Mutating a nanobody against a phosphopantetheine-binding protein

The starting design is a nanobody, a single antibody domain that typically binds through the loops CDR1, CDR2 and CDR3. Modelling finds no reliable way to seat it on its target, a phosphopantetheine-binding protein from Micromonosporaceae. All structures and binding outcomes here are computational estimates, and none has been measured.

Target sequence, possibly one domain of the full protein: MIIESPVDTPSVPWHPRYEQVLREHLPDAAATLRGSDSLFDLGLDSFDMVELLVALEAAFGVIFPDETLTADTFATVGSLWAALAELLPTPPDGLADNSPPRADDRSGGR

Starting nanobody: DVQLVESGGGLVQPGGSLRLSCAASGRTFSSLAMGWFRQAPGKEREFVVAITSGGSTEDAVSLEGRFTISRDNAKNTVYLQINSLRPEDTAVYYCASNDPTRLRLLRRPIFYGYWGQGTLVTVSS

Backbone model:
């Protein structure tokens, strides 16, 4: 992938609300979460998975399809986010190109 | 913590019936949801049937109603009645439990925190 912006230091690929809910169920999580981090290694057990699932469904107004409720989905921070993201509405097309570039932050209020 | 011990497995003939038991200890049994799963050689663990703490049940449609779960809260035991046994029912059968949860989640092994060691059912062809 060729990226035109050299100032795109990695930001987390997930919605801030996702991380907020996730951390409520991972009290020992490090200050930085990465998509490759194993949820089990971060302390999420089967009981926490149920609570986390219900909390995510409530926070985003979605219901995970039964076929997505697998060990692979709950393997990592990134895999769970990917399954959730598939359920979220796509932003309206008109908004996708209207966002100001993050790196172009001079008087960049809109 | 919950400990689960299955019993009643063995060798049976096709068309026969078998009753498996799962004794639970270590927590108030009446508050637990319970499920039965099975794993045939070379296959993934498969949902068979589950029962909520309130007694509502759910079974795998592919098993055509041949598998029935029941619970006896006075004995802290769940049962799996298997009827019309077929060679493809040969598997290790696992009892599993969780705290109360939504019925839809009981089909998935990832939502069960406690598991028995399993009991082997062999249906001779």
């Amino acid at each position: 992938m060729i990226i035109e912006s050299p100032v795109d230091t990695p930001s987390v690929p997930w919605h801030p609300r996702y991380e907020q809910v996730l951390r409520e169920h991972l009290p020992d999580a490090a200050a930085t979460l990465r998509g490759s981090d194993s949820l089990f290694d971060l302390g999420l057990d089967s009981f926490d998975m149920v609570e986390l699932l219900v909390a995510l469904e409530a926070a985003f107004g979605v219901i995970f399809p039964d076929e997505t409720l697998t060990a692979d989905t709950f393997a990592t921070v990134g895999s769970l986010w990917a399954a959730l993201a598939e359920l979220l509405p796509t932003p309206p097309d008109g908004l996708a190109d209207n966002s100001p570039p993050r790196a172009d932050d001079r008087s960049g209020g809109r | 913590d919950v400990q689960l011990v299955e019993s009643g497995g063995g060798l049976v003939q096709p068309g026969g019936s078998l009753r498996l038991s799962c004794a639970a200890s270590g927590r108030t049994f009446s508050s637990l949801a319970m499920g039965w799963f099975r794993q045939a050689p070379g296959k993934e663990r498969e949902f068979v049937v589950a029962i909520t703490s309130g007694g509502s049940t759910e079974d795998a449609v592919s098993l055509e109603g041949r598998f029935t779960i029941s619970r006896d809260n006075a004995k802290n035991t769940v049962y799996l009645q298997i009827n019309s046994l077929r060679p493809e029912d040969t598997a290790v059968y696992y009892c599993a439990s969780n705290d109360p949860t939504r019925l839809r989640l009981l089909r998935r092994p990832i939502f069960y925190g406690y598991w028995g060691q399993g009991t082997l059912v062999t249906v001779s062809s």

Residues are numbered sequentially along each chain, without an antibody numbering scheme. Every mutation is in the nanobody, and each variant is compared with its parent, the leading design at that point.

1. D99->I and R108->F, both in CDR3, bring a large predicted gain. The nanobody now takes up a defined position, with I99 against the target's F47 and F108 against its D66 and L69. Trading charged side chains for hydrophobic ones plausibly lets the loop cover exposed nonpolar surface without the cost of burying charges. This variant cannot divide the credit between the two mutations, and both go into the new parent.

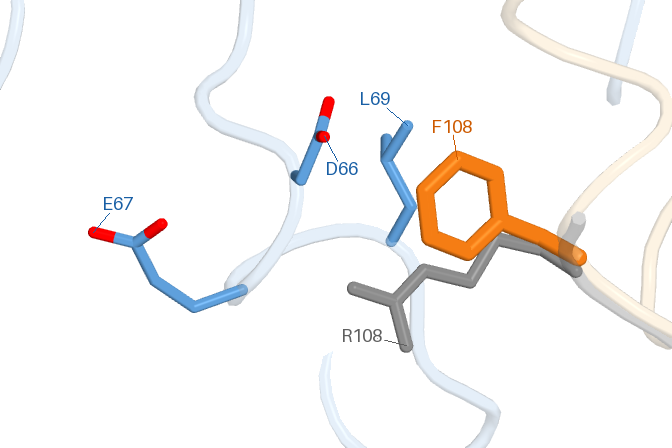
R108->F near the target's D66, E67 and L69, with the old side chain in gray, the new one in orange and target residues in blue. Throughout, dashed lines are the polar contacts of just the one model drawn; the text follows the consensus of the predictions, so the two can differ.

2. With I110->L and F111->L, further along CDR3, the modelled interaction gets weaker. The parent's F111 reaches across the target's M49, V50, L53, L69 and F74, while leucine retains only M49 and V50. L110 keeps the contact with target F74 and adds M49, T70 and A71, but lacks the backbone hydrogen bond to S46. The smaller side chain at 111 may leave a hydrophobic patch underfilled, though either mutation could contribute. The parent stays.

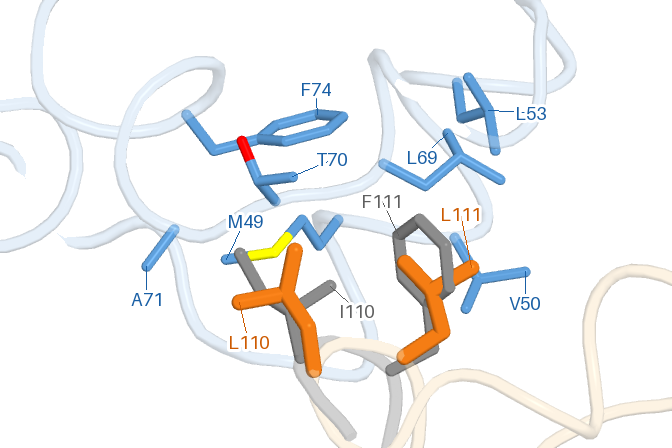
I110->L and F111->L among target residues including M49, V50, L53, L69 and F74.

3. T101->S is predicted to be tolerated, with essentially no change. Threonine and serine both just graze the target's V50, so the missing methyl group seems to do little. Elsewhere, the salt bridges from nanobody R102 to target E57 and from nanobody R104 to target D66 disappear, which suggests that neither is essential. The mutation is not adopted here.

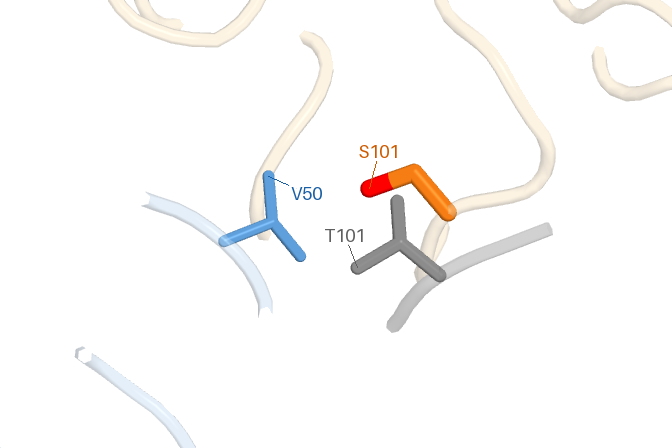
T101->S beside the target's V50.

4. The pair R104->F and L105->W underperforms badly in silico. In the parent, R104 forms salt bridges with the target's E57 and D66 and a hydrogen bond to the backbone of F64, while L105 rests on target L53. The variant has no dependable binding position. Phenylalanine cannot replace those polar interactions, and tryptophan may be too bulky for the leucine's place. Both mutations are dropped.

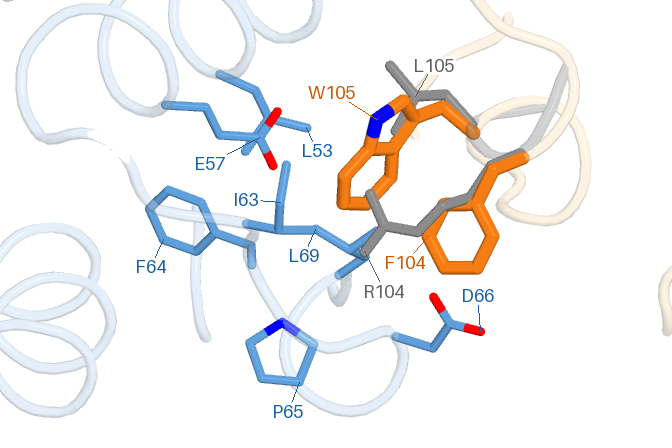
R104->F and L105->W laid onto the parent's pose, near target residues including L53, E57, F64 and D66.

5. Combining T101->I with I110->T produces a large predicted loss. The parent's T101 only brushes the target's V50, but I110 lies against target F74 and hydrogen bonds through its backbone to S46. After the change, the model cannot place the nanobody with confidence. A smaller, more polar residue beside F74 is a plausible cause, although a larger one at 101 could also interfere. Neither is kept.

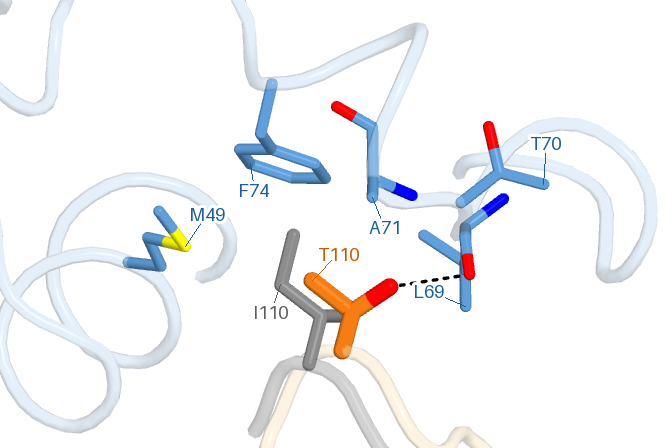
I110->T with the target's M49, L69, T70, A71 and F74.

6. Together, N98->V, R102->G and Y112->N are predicted to be severely damaging. In the parent, N98 touches the target's F47, R102 lies against V54 and pairs with E57, and the backbone of Y112 hydrogen bonds to S46. No convincing complex remains in the variant. Glycine removes the arginine's contacts and may loosen the loop, but the three effects cannot be separated, and all three mutations are discarded.

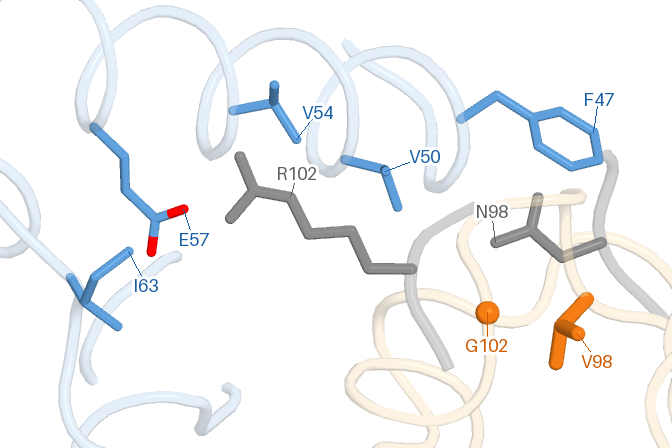
N98->V and R102->G near target residues including F47, V54 and E57.

7. The modelled interaction gets much weaker with N98->D and F108->M. The parent's N98 meets the target's F47 and its F108 meets D66 and L69, whereas the variant fails to settle anywhere reliably. Aspartate would bring a negative charge next to an aromatic ring, and methionine replaces a rigid, flat surface with a flexible chain. Either could be costly, and the parent is retained.

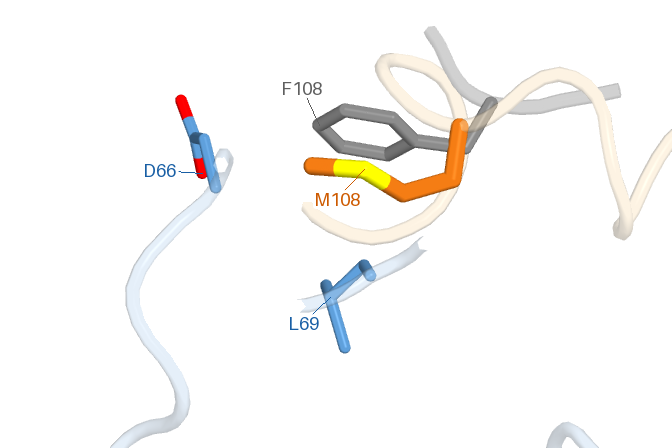
F108->M beside the target's D66 and L69.

8. F108->Y alone gives a predicted loss. Tyrosine preserves the ring's contacts with the target's D66 and L69 and even adds a hydrogen bond to D66, so the contacts do not explain the result. Perhaps the bond fails to repay the cost of stripping water from the hydroxyl and the aspartate. An extra hydrogen bond is no guarantee of improvement, and phenylalanine stays.

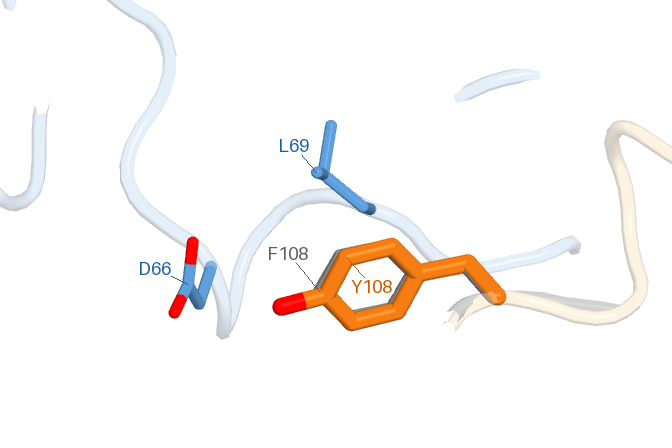
F108->Y with the target's D66 and L69.

9. P100->I outperforms the parent in silico. The proline makes no consistent contact, while isoleucine lightly touches the target's V50. Nanobody N98 also loses its close contact with target F47, and the backbone hydrogen bonds from nanobody I110 and Y112 to target S46 disappear. One light touch hardly explains the gain, so removing proline's backbone constraint may let CDR3 sit more favorably. This variant becomes the parent.

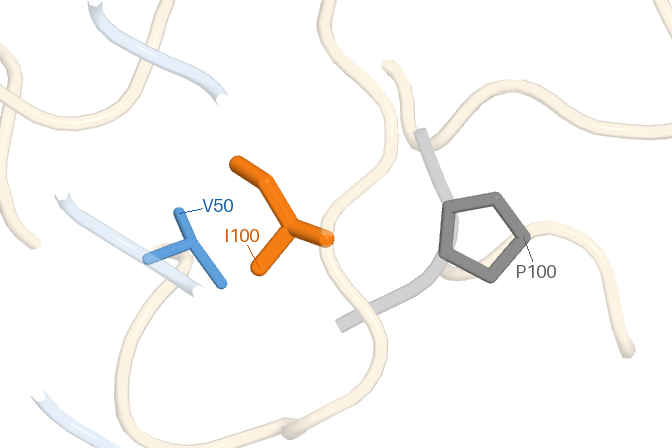
P100->I next to the target's V50.

10. S31->T in CDR1 and P109->E in CDR3 leave predicted binding about the same. Neither position holds a lasting contact with the target before or after, which probably explains why even a new charge is tolerated. The backbone hydrogen bonds from nanobody I110 and Y112 to target S46 return, with no apparent benefit. The parent is unchanged.

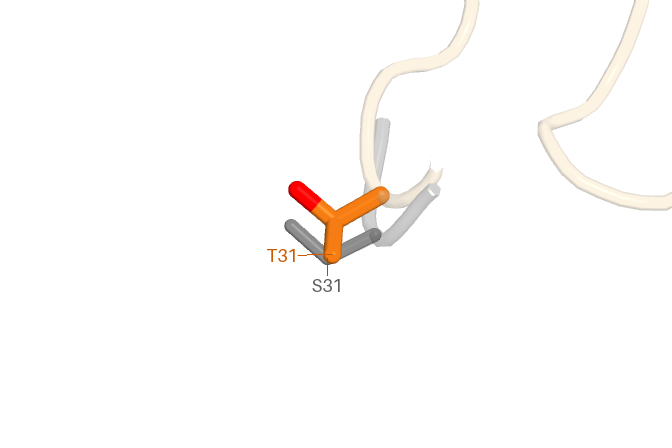
S31->T, with no target residue close enough to be drawn.

11. A large predicted loss follows I110->W and Y112->L. In this parent, I110 nestles among the target's M49, L69, T70, A71 and F74, while Y112 only skims S46. The variant has no trustworthy placement on the target. Tryptophan may overfill a space that accommodates isoleucine, though the tyrosine could also be supporting the loop's shape. Both mutations are left behind.

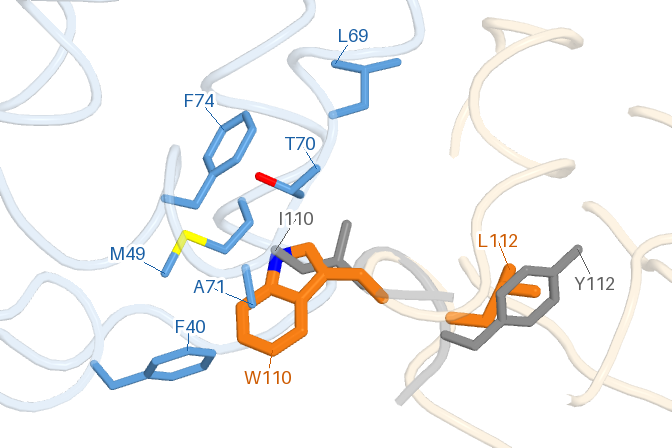
I110->W and Y112->L near target residues including M49, L69, A71 and F74.

12. With I99->V and F108->L, the design underperforms by a wide margin in silico. Valine only grazes the target's F47, where isoleucine sits snugly, and leucine keeps target L69 but loses D66. Nanobody I110 regains its backbone hydrogen bond to target S46, without rescuing the variant. Both replacements are hydrophobic but smaller, suggesting that size and shape matter at one or both positions. The parent stands.

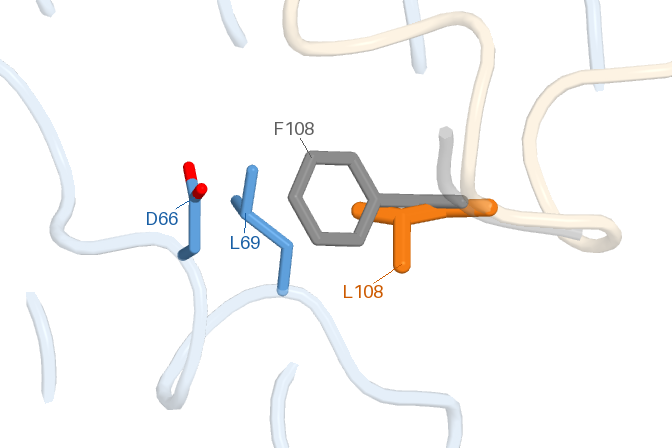
F108->L beside the target's D66 and L69.

13. The combination of A33->S in CDR1 with N98->G and T101->S in CDR3 is predicted to be advantageous. Position 33 stays clear of the target, G98 gives up the asparagine's light contacts with target S46 and F47, and S101 now brushes V50 and V54. Nanobody R102 loses its salt bridge to target E57, and nanobody R104 its hydrogen bond to the F64 backbone. These contacts offer little explanation, though glycine might ease the loop into a better shape. T101->S made no difference in an earlier parent, and no single mutation can be credited here. All three are carried forward.

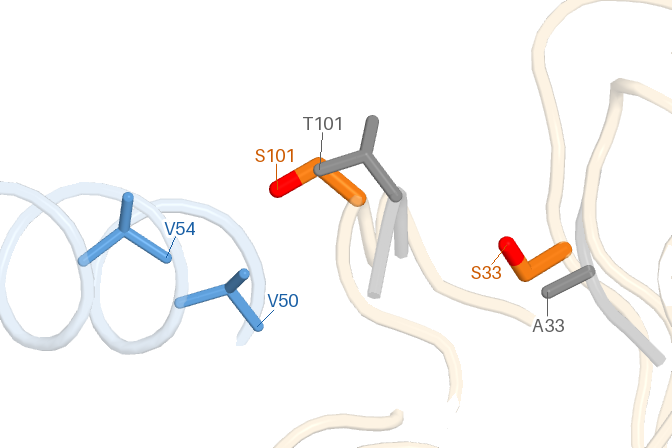
T101->S and A33->S, shown with the target's V50 and V54.

14. On its own, R104->Y causes a large predicted loss. The arginine forms a salt bridge with the target's E57, and with tyrosine in its place the model no longer finds a credible complex. Variant 4 also put an aromatic ring here, but this one isolates the position. The likely lesson is that this acidic part of the target needs a positive partner, so R104 stays.

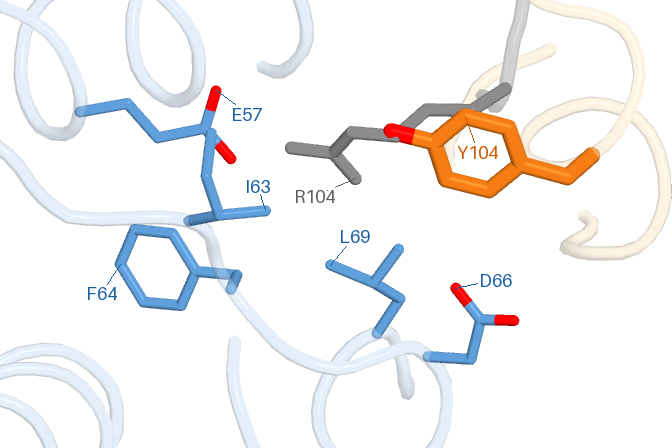
R104->Y near target residues including E57, F64 and D66.

15. F108->S is predicted to be highly damaging. The parent's ring lies against the target's D66 and L69, while the serine variant has no well-defined binding position. Serine is small and polar, and presumably cannot cover the leucine as phenylalanine does. The mutation is rejected.

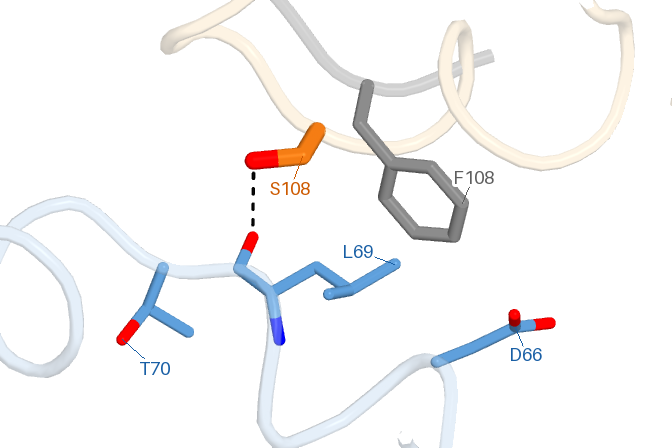
F108->S with the target's D66, L69 and T70.

16. F108->R restores the starting residue, and the modelled interaction gets far weaker. The ring's contacts with target D66 and L69 are gone, and the placement of the whole nanobody becomes uncertain. Arginine might seem a natural partner for D66, but this position appears to need a nonpolar ring more than a complementary charge. That supports a real contribution from R108->F in variant 1, and F108 is retained.

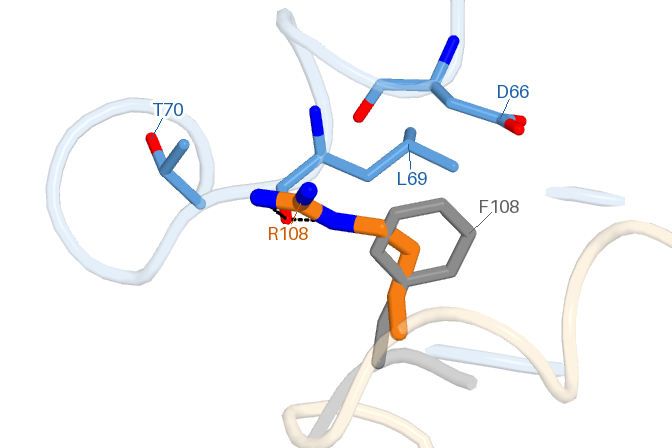
F108->R with the target's D66, L69 and T70.

17. R102->Q, F111->G and Y112->F together fall far short of the parent in silico. Glutamine keeps the arginine's contact with target V54, and position 112 loses only a faint touch on S46. Glycine, however, just grazes target V50, where F111 spans M49, V50, L53 and L69. Nanobody I110 also loses target A71. Removing the ring at 111 looks like the main cause, consistent with variant 2, although neither variant isolates it. None of the mutations is kept.

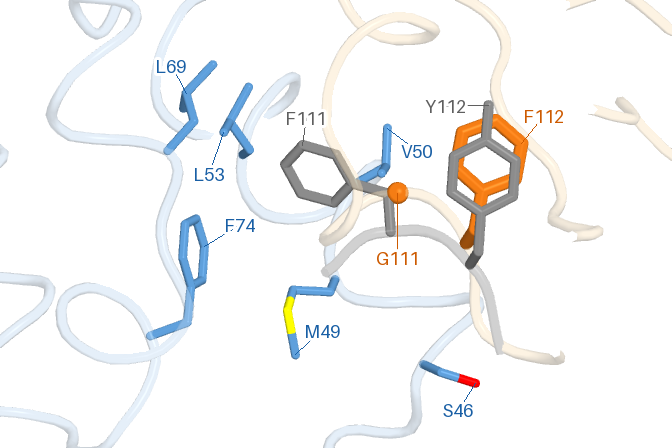
F111->G and Y112->F near target residues including S46, M49, V50, L53 and L69.

18. R27->L in CDR1, with I99->V and F108->S, yields a large predicted loss. Position 27 is away from the interface in both designs, and valine this time maintains the contact with target F47. Serine loses target D66 and scarcely reaches L69. Nanobody R104 recovers its hydrogen bond to the target's F64 backbone, to no avail. Since F108->S alone is so damaging in variant 15, it could account for this result too. The parent is retained.

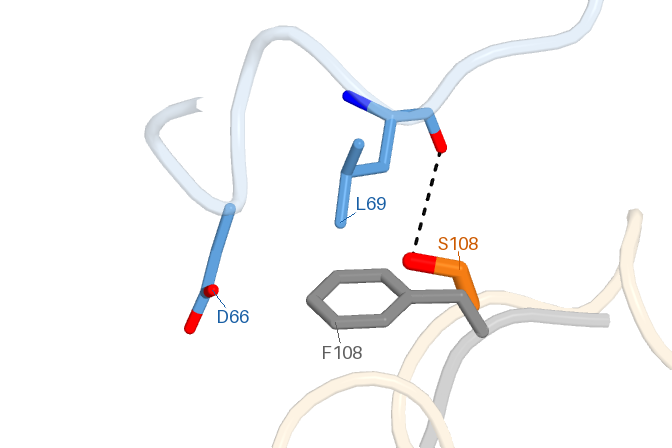
F108->S beside the target's D66 and L69.

19. The modelled interaction gets weaker with I110->L, G113->I and Y114->L. L110 keeps the target's T70, A71 and F74, exchanges L69 for M49, and gains a backbone hydrogen bond to S46. I113 adds a light touch on target F47 to the glycine's on S46, while position 114 stays out of contact. Nanobody R104 again bonds to the target's F64 backbone. The contacts give no clear reason for the loss, so an effect on loop shape is possible. These mutations are not adopted.

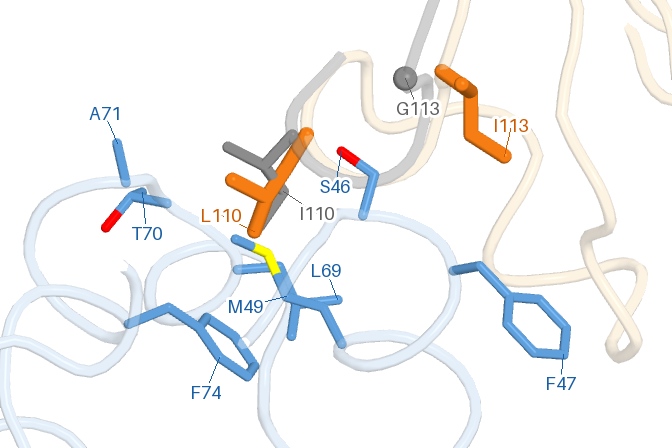
I110->L and G113->I among target residues including S46, F47, M49, L69 and F74.

The best design overall is variant 13, which carries A33->S, N98->G, D99->I, P100->I, T101->S and R108->F. It has a confidently modelled interface and a large predicted gain over the start.

Final nanobody: DVQLVESGGGLVQPGGSLRLSCAASGRTFSSLSMGWFRQAPGKEREFVVAITSGGSTEDAVSLEGRFTISRDNAKNTVYLQINSLRPEDTAVYYCASGIISRLRLLRFPIFYGYWGQGTLVTVSS

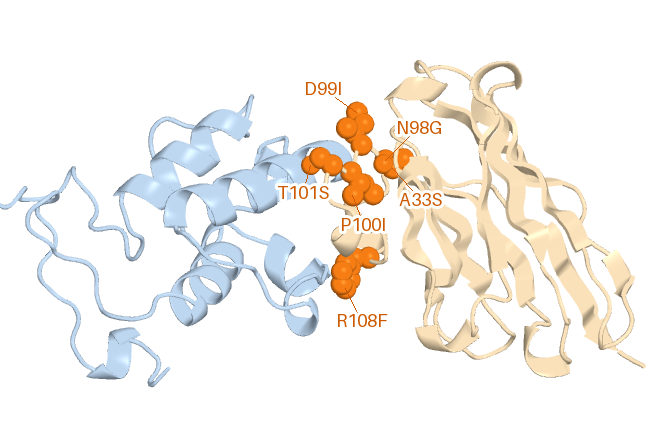
The whole final complex, with the target in pale blue, the nanobody in pale orange and side chains that differ from the start as orange spheres.

The predictions favor a CDR3 that covers the target's largely helical, hydrophobic surface and meets its acidic residues with arginines. Nanobody F108 lies against target D66 and L69, F111 covers M49, V50, L53 and L69, and I110 meets L69, T70, A71 and F74. Aliphatic side chains extend this cover, with nanobody I99 on target F47, I100 on V50 and L105 on L53, while R102 rests on V54. The salt bridges run from nanobody R104 to target E57 and from nanobody R107 to target D66, though R107 is never varied.

Single mutations give the firmest guidance on the nanobody: phenylalanine at 108, arginine over tyrosine at 104, and isoleucine over proline at 100. Combined mutations suggest, less certainly, keeping isoleucine at 99 and 110 and a large aromatic side chain at 111. The predictions argue against shrinking these hydrophobic residues, putting a polar or charged group at 108, or replacing R104 with a ring. They also give little reason to chase extra hydrogen bonds to target S46, F64 or D66, which appear in several variants without any predicted gain.